Client: The site on this enamine/imine deaminase features a loop isoleucine, flanked by alanine and glycine. How does our nanobody meet it?

Target sequence: MSRTLSTENAPAAIGPYVQGVDLGSMIITSGQIPVDPKTGDVPEDVAAQARQSLENVKAIVESAGLKVGDIVKTTVFVKDLNDFATVNAAYEAFFTEHKATFPARSCVEVARLPKDVKIEIEAIAVRR

Starting nanobody sequence: QVQLVETGGGLVQAGGSLRLSCATSGFTFSKYDMGWYRQAPGKERELVASITRSGKTKYADSVKGRFTISRDNAKNTISLEMNSLKPDDTAVYYCNIEDVHGGPYDNWGQGTQVTVSS

Folding the sequences together gives this model.
């Protein structure tokens, strides 16, 4: 039986989806665009956007009692792959700051993201 | 259940003004970003203006400088002041929650008709 994850520390879900699902042994997050859950604002800078998306993912993972280090897979959607080096640096810094090993990753360019943001990140974490 | 009730539409001559209002219920209004949308006959619904829960606003190029979105968290309402109206502004106007996954929340109110005559 799965459980819905919900936290005020990530953008609220309104519509036919949830912030994340806890399957017991693993959790899956919805894609996180870089909306600040307190203000609704999106940073202009793509590095700041990458950080905010990862912070939103972290909030959902932590709401299940897990840590950044428990993330085993990410999918990174970018508007423009020319931003990859900048996104990659922010991503590396995030996992390094949490003393986490790097998860498996996909990174793809997409035609358009919600709110015309530059990045969206989803994650899978496992409970050990 | 989310409810959205738009009012304030009507018939107005070009160059005129209208103020639309949206009463909301069924959710914690202060925690959500909001937008005004419009749909002209035969056209797709388009975002006209948005306002974050912190009050930051964005506008479609076609209305920038003429329309002003605002929110009142105490009354759970949003408003759209429309000045210098043009016939091209004729549409049904809708308010909605801005969903971070795909634009507007997919349950709409009845809308309010704005008709701008030349």
């Amino acid at each position: 039986m799965s459980r819905t994850l919900s936290t005020e520390n990530a953008p609220a879900a309104i519509g036919p989806y949830v912030q994340g699902v806890d399957l017991g042994s693993m959790i899956i997050t919805s894609g996180q665009i870089p909306v600040d859950p307190k203000t609704g604002d999106v940073p202009e800078d793509v590095a700041a956007q990458a950080r905010q998306s990862l912070e939103n993912v972290k909030a959902i993972v932590e709401s299940a009692g897990l840590k950044v280090g428990d993330i085993v897979k990410t999918t990174v959607f970018v508007k423009d792959l020319n931003d990859f080096a900048t996104v990659n640096a922010a991503y590396e810094a995030f996992f390094t700051e949490h003393k986490a090993t790097f998860p498996a990753r996909s990174c793809v360019e997409v035609a358009r993201l919600p709110k015309d943001v530059k990045i969206e990140i989803e994650a899978i974490a496992v409970r050990r | 259940q989310v409810q959205l009730v738009e009012t304030g539409g009507g018939l107005v001559q070009a160059g005129g003004s209208l103020r639309l209002s949206c009463a909301t219920s069924g959710f914690t209004f202060s925690k959500y970003d909001m937008g005004w949308y419009r749909q002209a006959p035969g056209k797709e619904r388009e975002l006209v203006a948005s306002i974050t829960r912190s009050g930051k606003t964005k506008y479609a190029d076609s209305v920038k400088g003429r329309f002003t979105i605002s929110r009142d968290n105490a009354k759970n309402t949003i408003s759209l002041e429309m000045n210098s109206l043009k016939p091209d502004d004729t549409a049904v106007y809708y308010c909605n929650i801005e969903d971070v996954h795909g634009g507007p929340y997919d349950n709409w109110g009845q809308g309010t008709q704005v008709t701008v005559s030349s």

Consultant: That is the target's I14, and the binder's Y32, I97, D99 and Y105 gather around it. CDR2 lies along the target's P37 to D41 loop, while binder K31 pairs with target E8, and binder D33 and E98 with target K115. Numbering runs sequentially along each chain, with no antibody scheme. Every structure and outcome here is computed, and no affinity is measured. Each step is compared with the template, meaning the best design so far.

Client: What does R53I do in CDR2?

Consultant: Predicted affinity falls. The arginine hydrogen-bonds to the backbone of target P37 and lies along K38, T39 and G40. Isoleucine cannot donate that side-chain bond, and its branched shape may suit the loop poorly, but the variant's placement is too uncertain to tell.

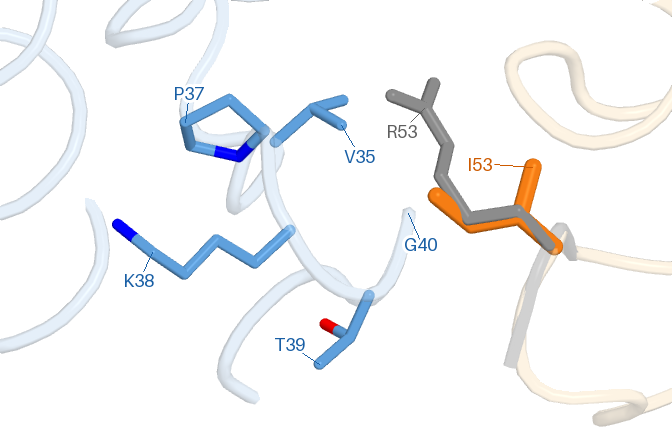
R53I beside target V35 and P37 to G40, with the old side chain gray, the new one orange and target residues blue. Only one of the repeated predictions is pictured each time, with dashes for its possible hydrogen bonds; the text goes by what most predictions agree on, which may be fewer bonds.

Client: And S54N with Y105I?

Consultant: That is a poorer predicted binder. Binder S54 hydrogen-bonds to target T39 and D41, while Y105 in CDR3 covers I14 and G15. Asparagine needs more room and isoleucine offers no flat ring. Without a reliable model, neither can be singled out.

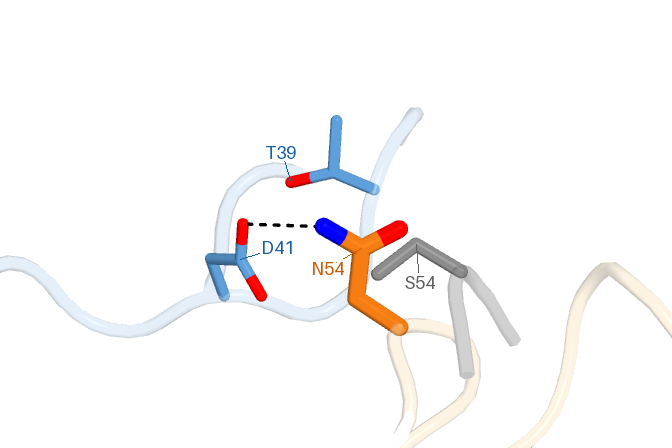
S54N near target T39 and D41.

Client: What about T52Y, V100F and Y105N together?

Consultant: Predicted binding is reduced. Binder T52 hydrogen-bonds to the target's T39 backbone and D41, and V100 nestles among P11, I33 and V35. Large rings could crowd both places, while asparagine removes the ring over I14. The complex is poorly defined, so these are only possibilities.

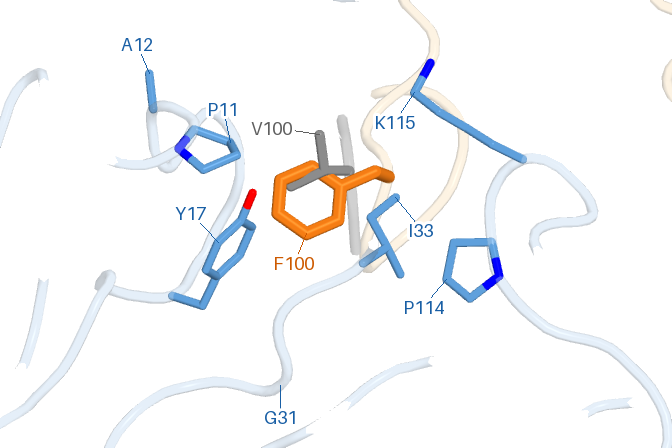
V100F among target P11, A12, Y17, I33 and K115.

Client: How does Y32F fare in CDR1?

Consultant: Predicted affinity rises, and this becomes the template. The ring keeps target A12 and I14 and adds A13, while binder F27 now reaches I14 too. Dropping the hydroxyl probably lets the ring settle closer against this nonpolar stretch.

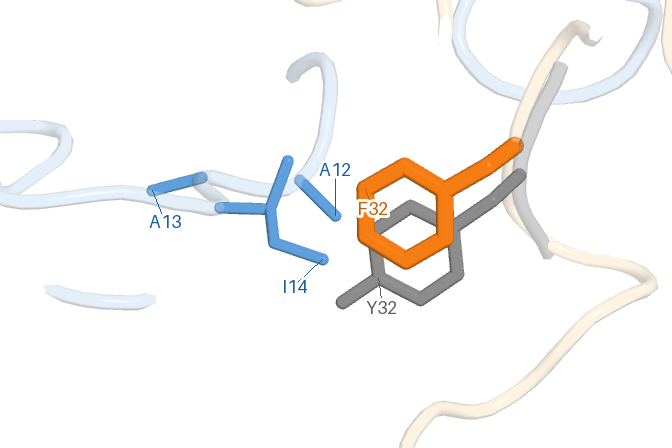
Y32F against target A12, A13 and I14.

Client: What happens with Y105M?

Consultant: Predicted affinity is lower, with no dependable binding geometry. Methionine is hydrophobic but flexible, so I infer that target I14 and G15 favor the broad, rigid face of tyrosine.

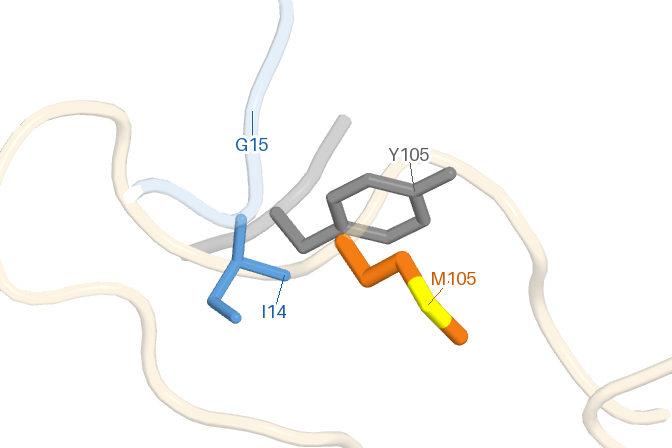
Y105M beside target I14 and G15.

Client: And I97L, in CDR3?

Consultant: It is a much poorer predicted binder. Binder I97 rests against target I14, and leucine merely moves a branch one carbon outward. The variant cannot be placed with confidence, but so large a loss suggests that exact shape matters, either for the contact or for supporting CDR3.

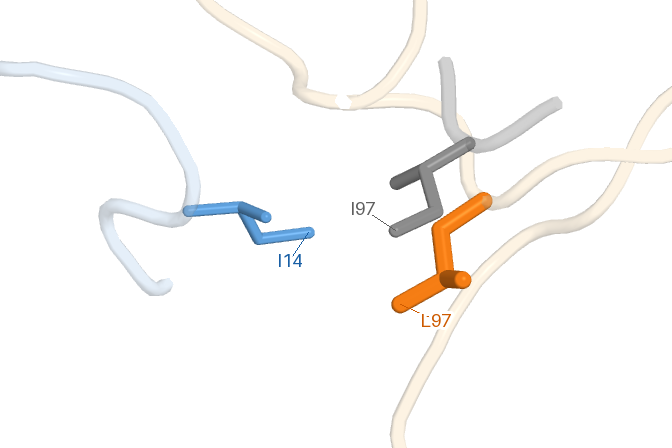
I97L next to target I14.

Client: The next step pairs D33N with Y105R.

Consultant: Predicted binding is reduced. Neutral N33 gives up the salt bridge to target K115 and hydrogen-bonds to the G40 backbone instead. R105 keeps I14 but loses G15, and the contacts gained with Y32F disappear. Either change could be responsible.

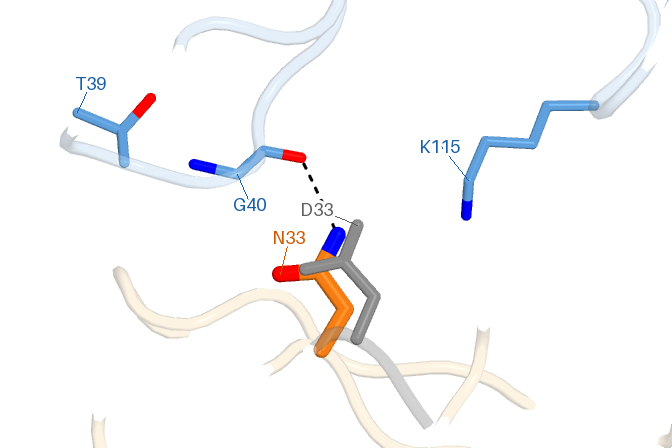
D33N with target T39, G40 and K115.

Client: What about D33M alone?

Consultant: Predicted affinity falls. Methionine cannot pair with target K115 and only grazes G40, while binder R53 and S54 lose part of their hold on the neighboring loop. This suggests that position 33 benefits from a negative charge.

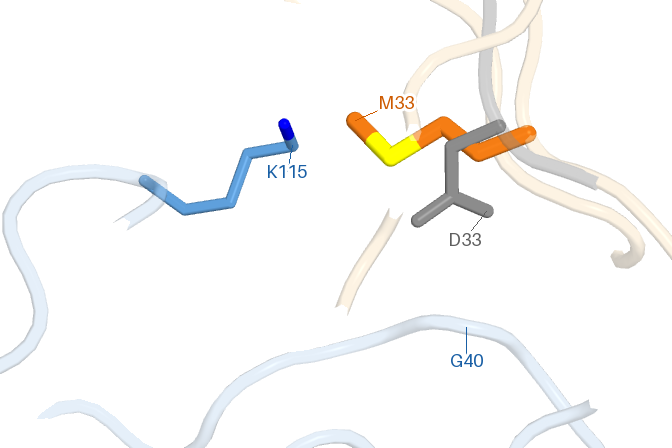
D33M near target G40 and K115.

Client: How do F32S and S54Q do together?

Consultant: Predicted affinity is far lower. Serine removes the ring covering target A12 to I14, and glutamine puts a long side chain where binder S54 sits close to T39. Both are plausible costs, though no trustworthy model emerges to separate them.

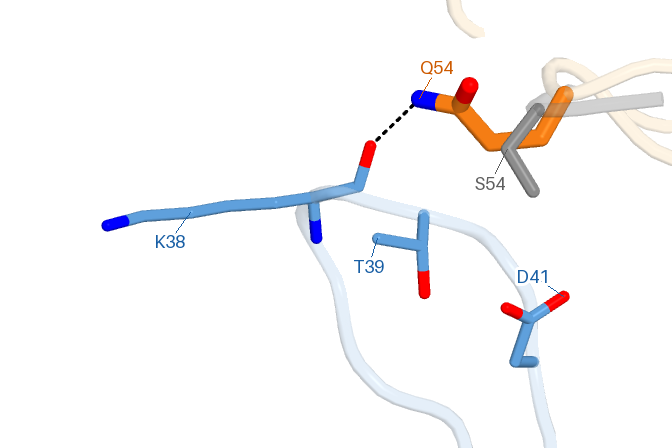
S54Q beside target K38, T39 and D41.

Client: And D33E with G102M?

Consultant: This is a better predicted binder, and both changes enter the template. E33 keeps the salt bridge to target K115, although binder E98 loses its own. G102 only brushed target P114, whereas methionine lies against P16, a natural nonpolar partner. Binder D99 also gains a hydrogen bond to the I14 backbone, and K31 reaches A12. The credit cannot be divided between the changes.

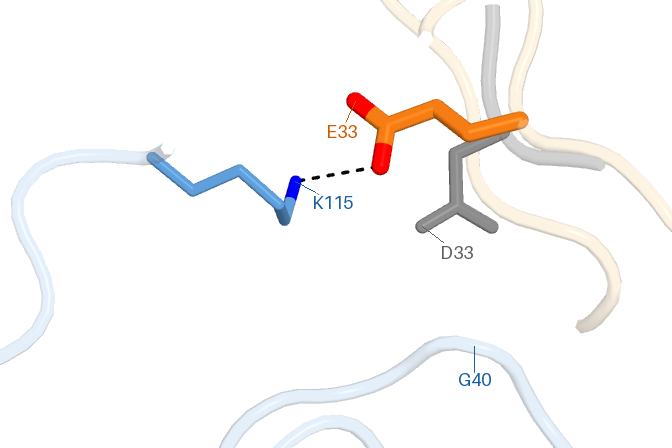
D33E with target G40 and K115.

Client: What comes of F32D, R53L and V100S?

Consultant: Predicted affinity falls steeply, and the docking is uncertain. Aspartate brings a charge to the target's nonpolar A12 to I14 stretch. Leucine cannot make arginine's bond to P37, and serine offers little to P11, I33 and V35. Any of these might contribute.

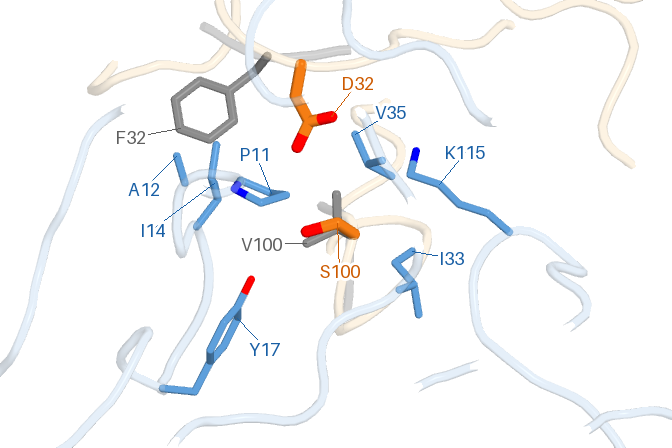
V100S and F32D among target P11, A12, I14, I33 and V35.

Client: What does S54G do?

Consultant: Predicted binding is improved, so glycine joins the template. It gives up serine's hydrogen bond to target D41 but keeps the backbone-to-backbone bond with T39. Binder T52 regains its bond to the T39 backbone, and R53 trades its own for contact with K38. Glycine's flexibility may let CDR2 sit more comfortably.

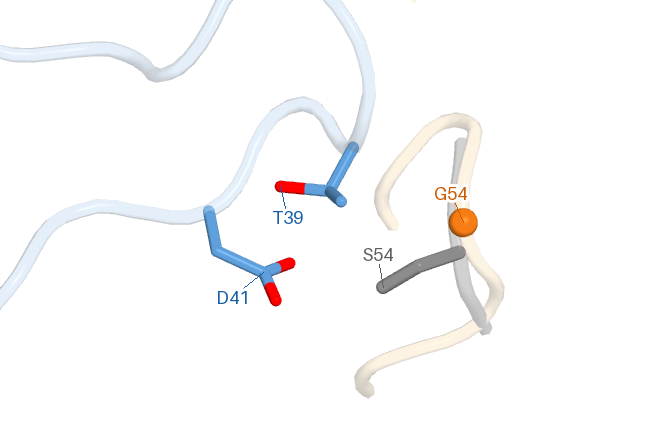
S54G beside target T39 and D41.

Client: And H101Y in CDR3?

Consultant: Predicted affinity is lower. Like histidine, tyrosine touches target Y17 and hydrogen-bonds to the G31 backbone, and it adds close contact with G31 and P114. However, binder V100 loses target P11. The larger ring may shift its neighbor, though the contacts do not clearly explain the loss.

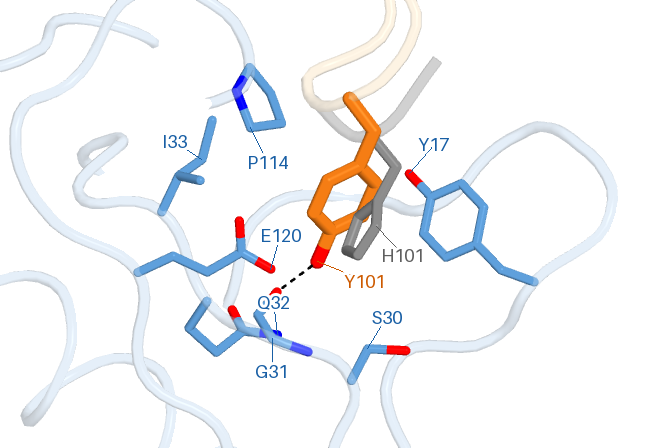
H101Y among target Y17, G31, I33, P114 and E120.

Client: How about F32Y, T52A and Y105L?

Consultant: That is a far poorer predicted binder. Y32 gains a hydrogen bond to the backbone of target A13 but no longer rests against that residue. A52 keeps G40 while losing the bonds to T39 and D41, and L105 keeps I14 without G15. Tyrosine at 32 has already compared unfavorably, and the other changes may add to the cost.

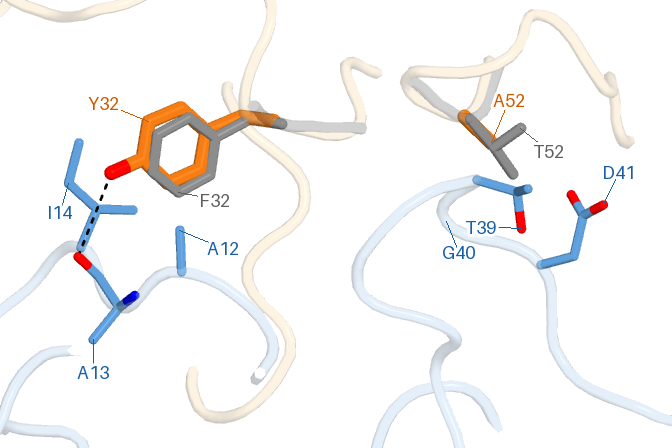
F32Y and T52A with target A12 to I14 and T39 to D41.

Client: What about R53Q, V100Q and H101Y together?

Consultant: Predicted affinity is higher, and all three enter the template. Q53 retains only target T39 and Q100 only I33, while Y101 again meets Y17, G31 and P114. Binder F27 and K31 lose contacts, and T52 loses its bond to D41, so the contacts alone do not explain the gain. Since H101Y was unfavorable by itself, its value may depend on its companions, or the glutamines may outweigh its cost.

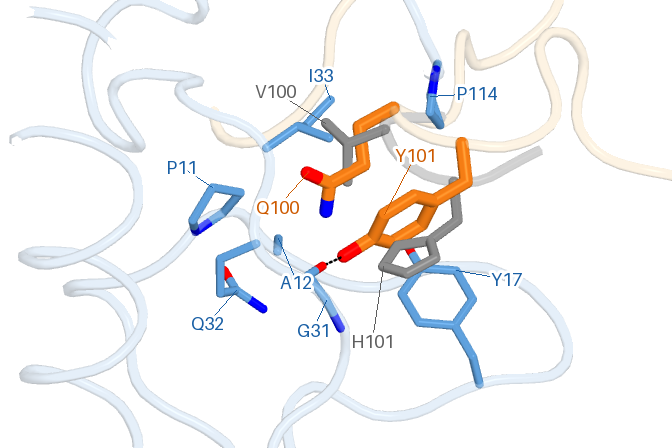
V100Q and H101Y among target Y17, G31, I33 and P114.

Client: And F27Y, K31P and I97P?

Consultant: Predicted binding is greatly reduced. Y27 sits more fully against target I14 and P97 still touches it, but P31 exchanges the E8 salt bridge for contact with A12. Binder T52, D99 and Q100 lose contacts with G40, I14 and I33, respectively. Prolines restrict the backbone and may distort both loops, though no change is isolated.

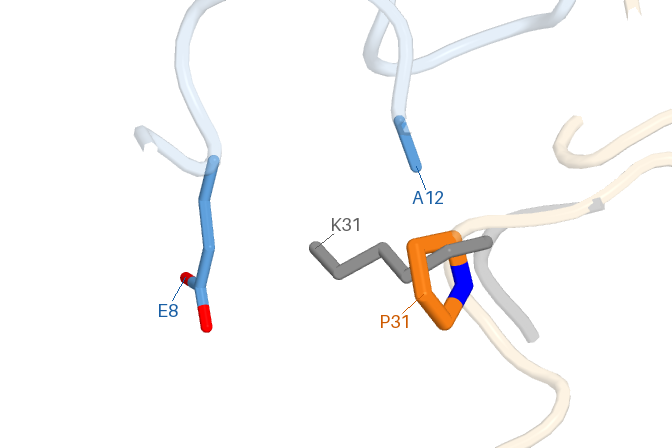
K31P near target E8 and A12.

Client: What happens with G54S and Q100V?

Consultant: Predicted affinity falls. Binder S54 and T52 recover their bonds to target D41, and V100 touches V35 as well as I33. These added contacts do not explain the drop. It agrees with the earlier preference for glycine at 54, and leaves valine's share unknown.

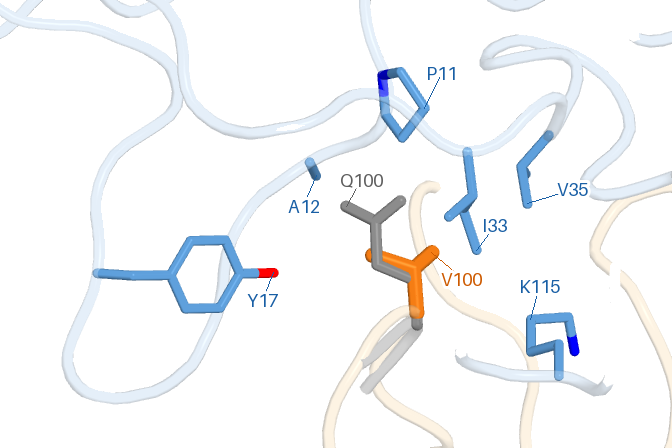
Q100V among target P11, Y17, I33 and V35.

Client: And G54S with K56R?

Consultant: Predicted affinity is lower. Serine again hydrogen-bonds to target T39 and D41, and R56 forms a salt bridge with D41, which lysine scarcely reached. Such bonds may not repay the cost of displacing water, or losing glycine may mask a benefit from arginine.

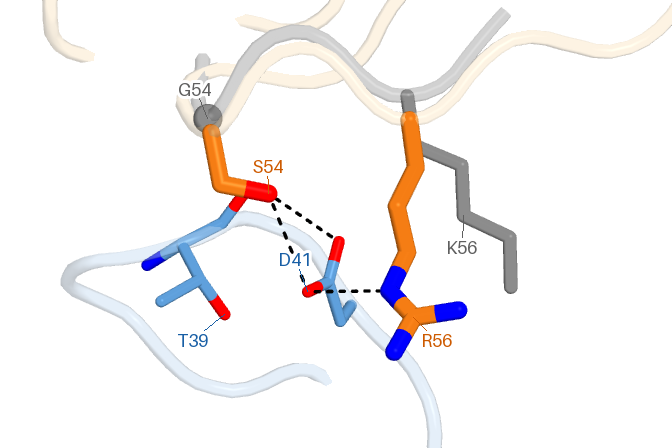
G54S and K56R beside target T39 and D41.

Client: Which design comes out best overall?

Consultant: The template carrying Y32F, D33E, R53Q, S54G, V100Q, H101Y and G102M. It is a far better predicted binder than the start, with a confidently modelled interface.

Final nanobody sequence: QVQLVETGGGLVQAGGSLRLSCATSGFTFSKFEMGWYRQAPGKERELVASITQGGKTKYADSVKGRFTISRDNAKNTISLEMNSLKPDDTAVYYCNIEDQYMGPYDNWGQGTQVTVSS

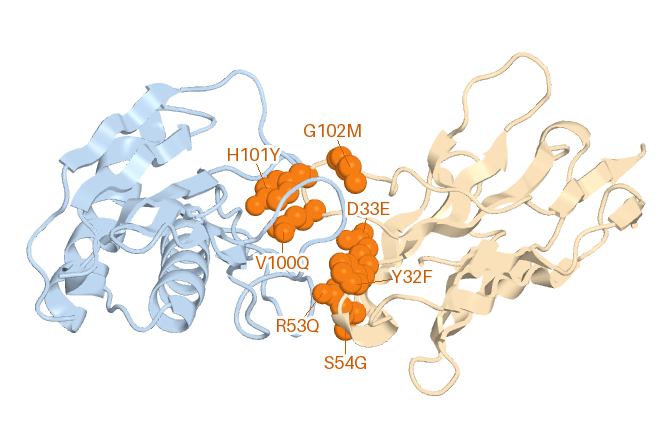
The final complex, with the target pale blue, the binder pale orange and side chains that differ from the start as orange spheres.

Client: So what does this target want from a binder?

Consultant: The predictions favor a closely fitted nonpolar surround for target I14, built from binder F32, I97 and Y105, with D99 alongside hydrogen-bonding to target Y17. They favor an acid at binder 33 facing K115, and the best design keeps K31 facing E8. Along the target's T39 loop, they favor glycine at 54, with T52 bonding to the backbone. Binder Q53, Q100 and Y101 are supported only as a group, and M102, against target P16, only together with E33.

They argue against reshaping I97, removing the ring at 105, neutralizing 33 or putting isoleucine at 53. Small polar residues at 32, larger ones at 54 and prolines at 31 and 97 also look risky, though those appear only in combinations. Extra bonds to target D41 bring no evident predicted benefit, so fit around I14 looks a better guide than simply adding contacts.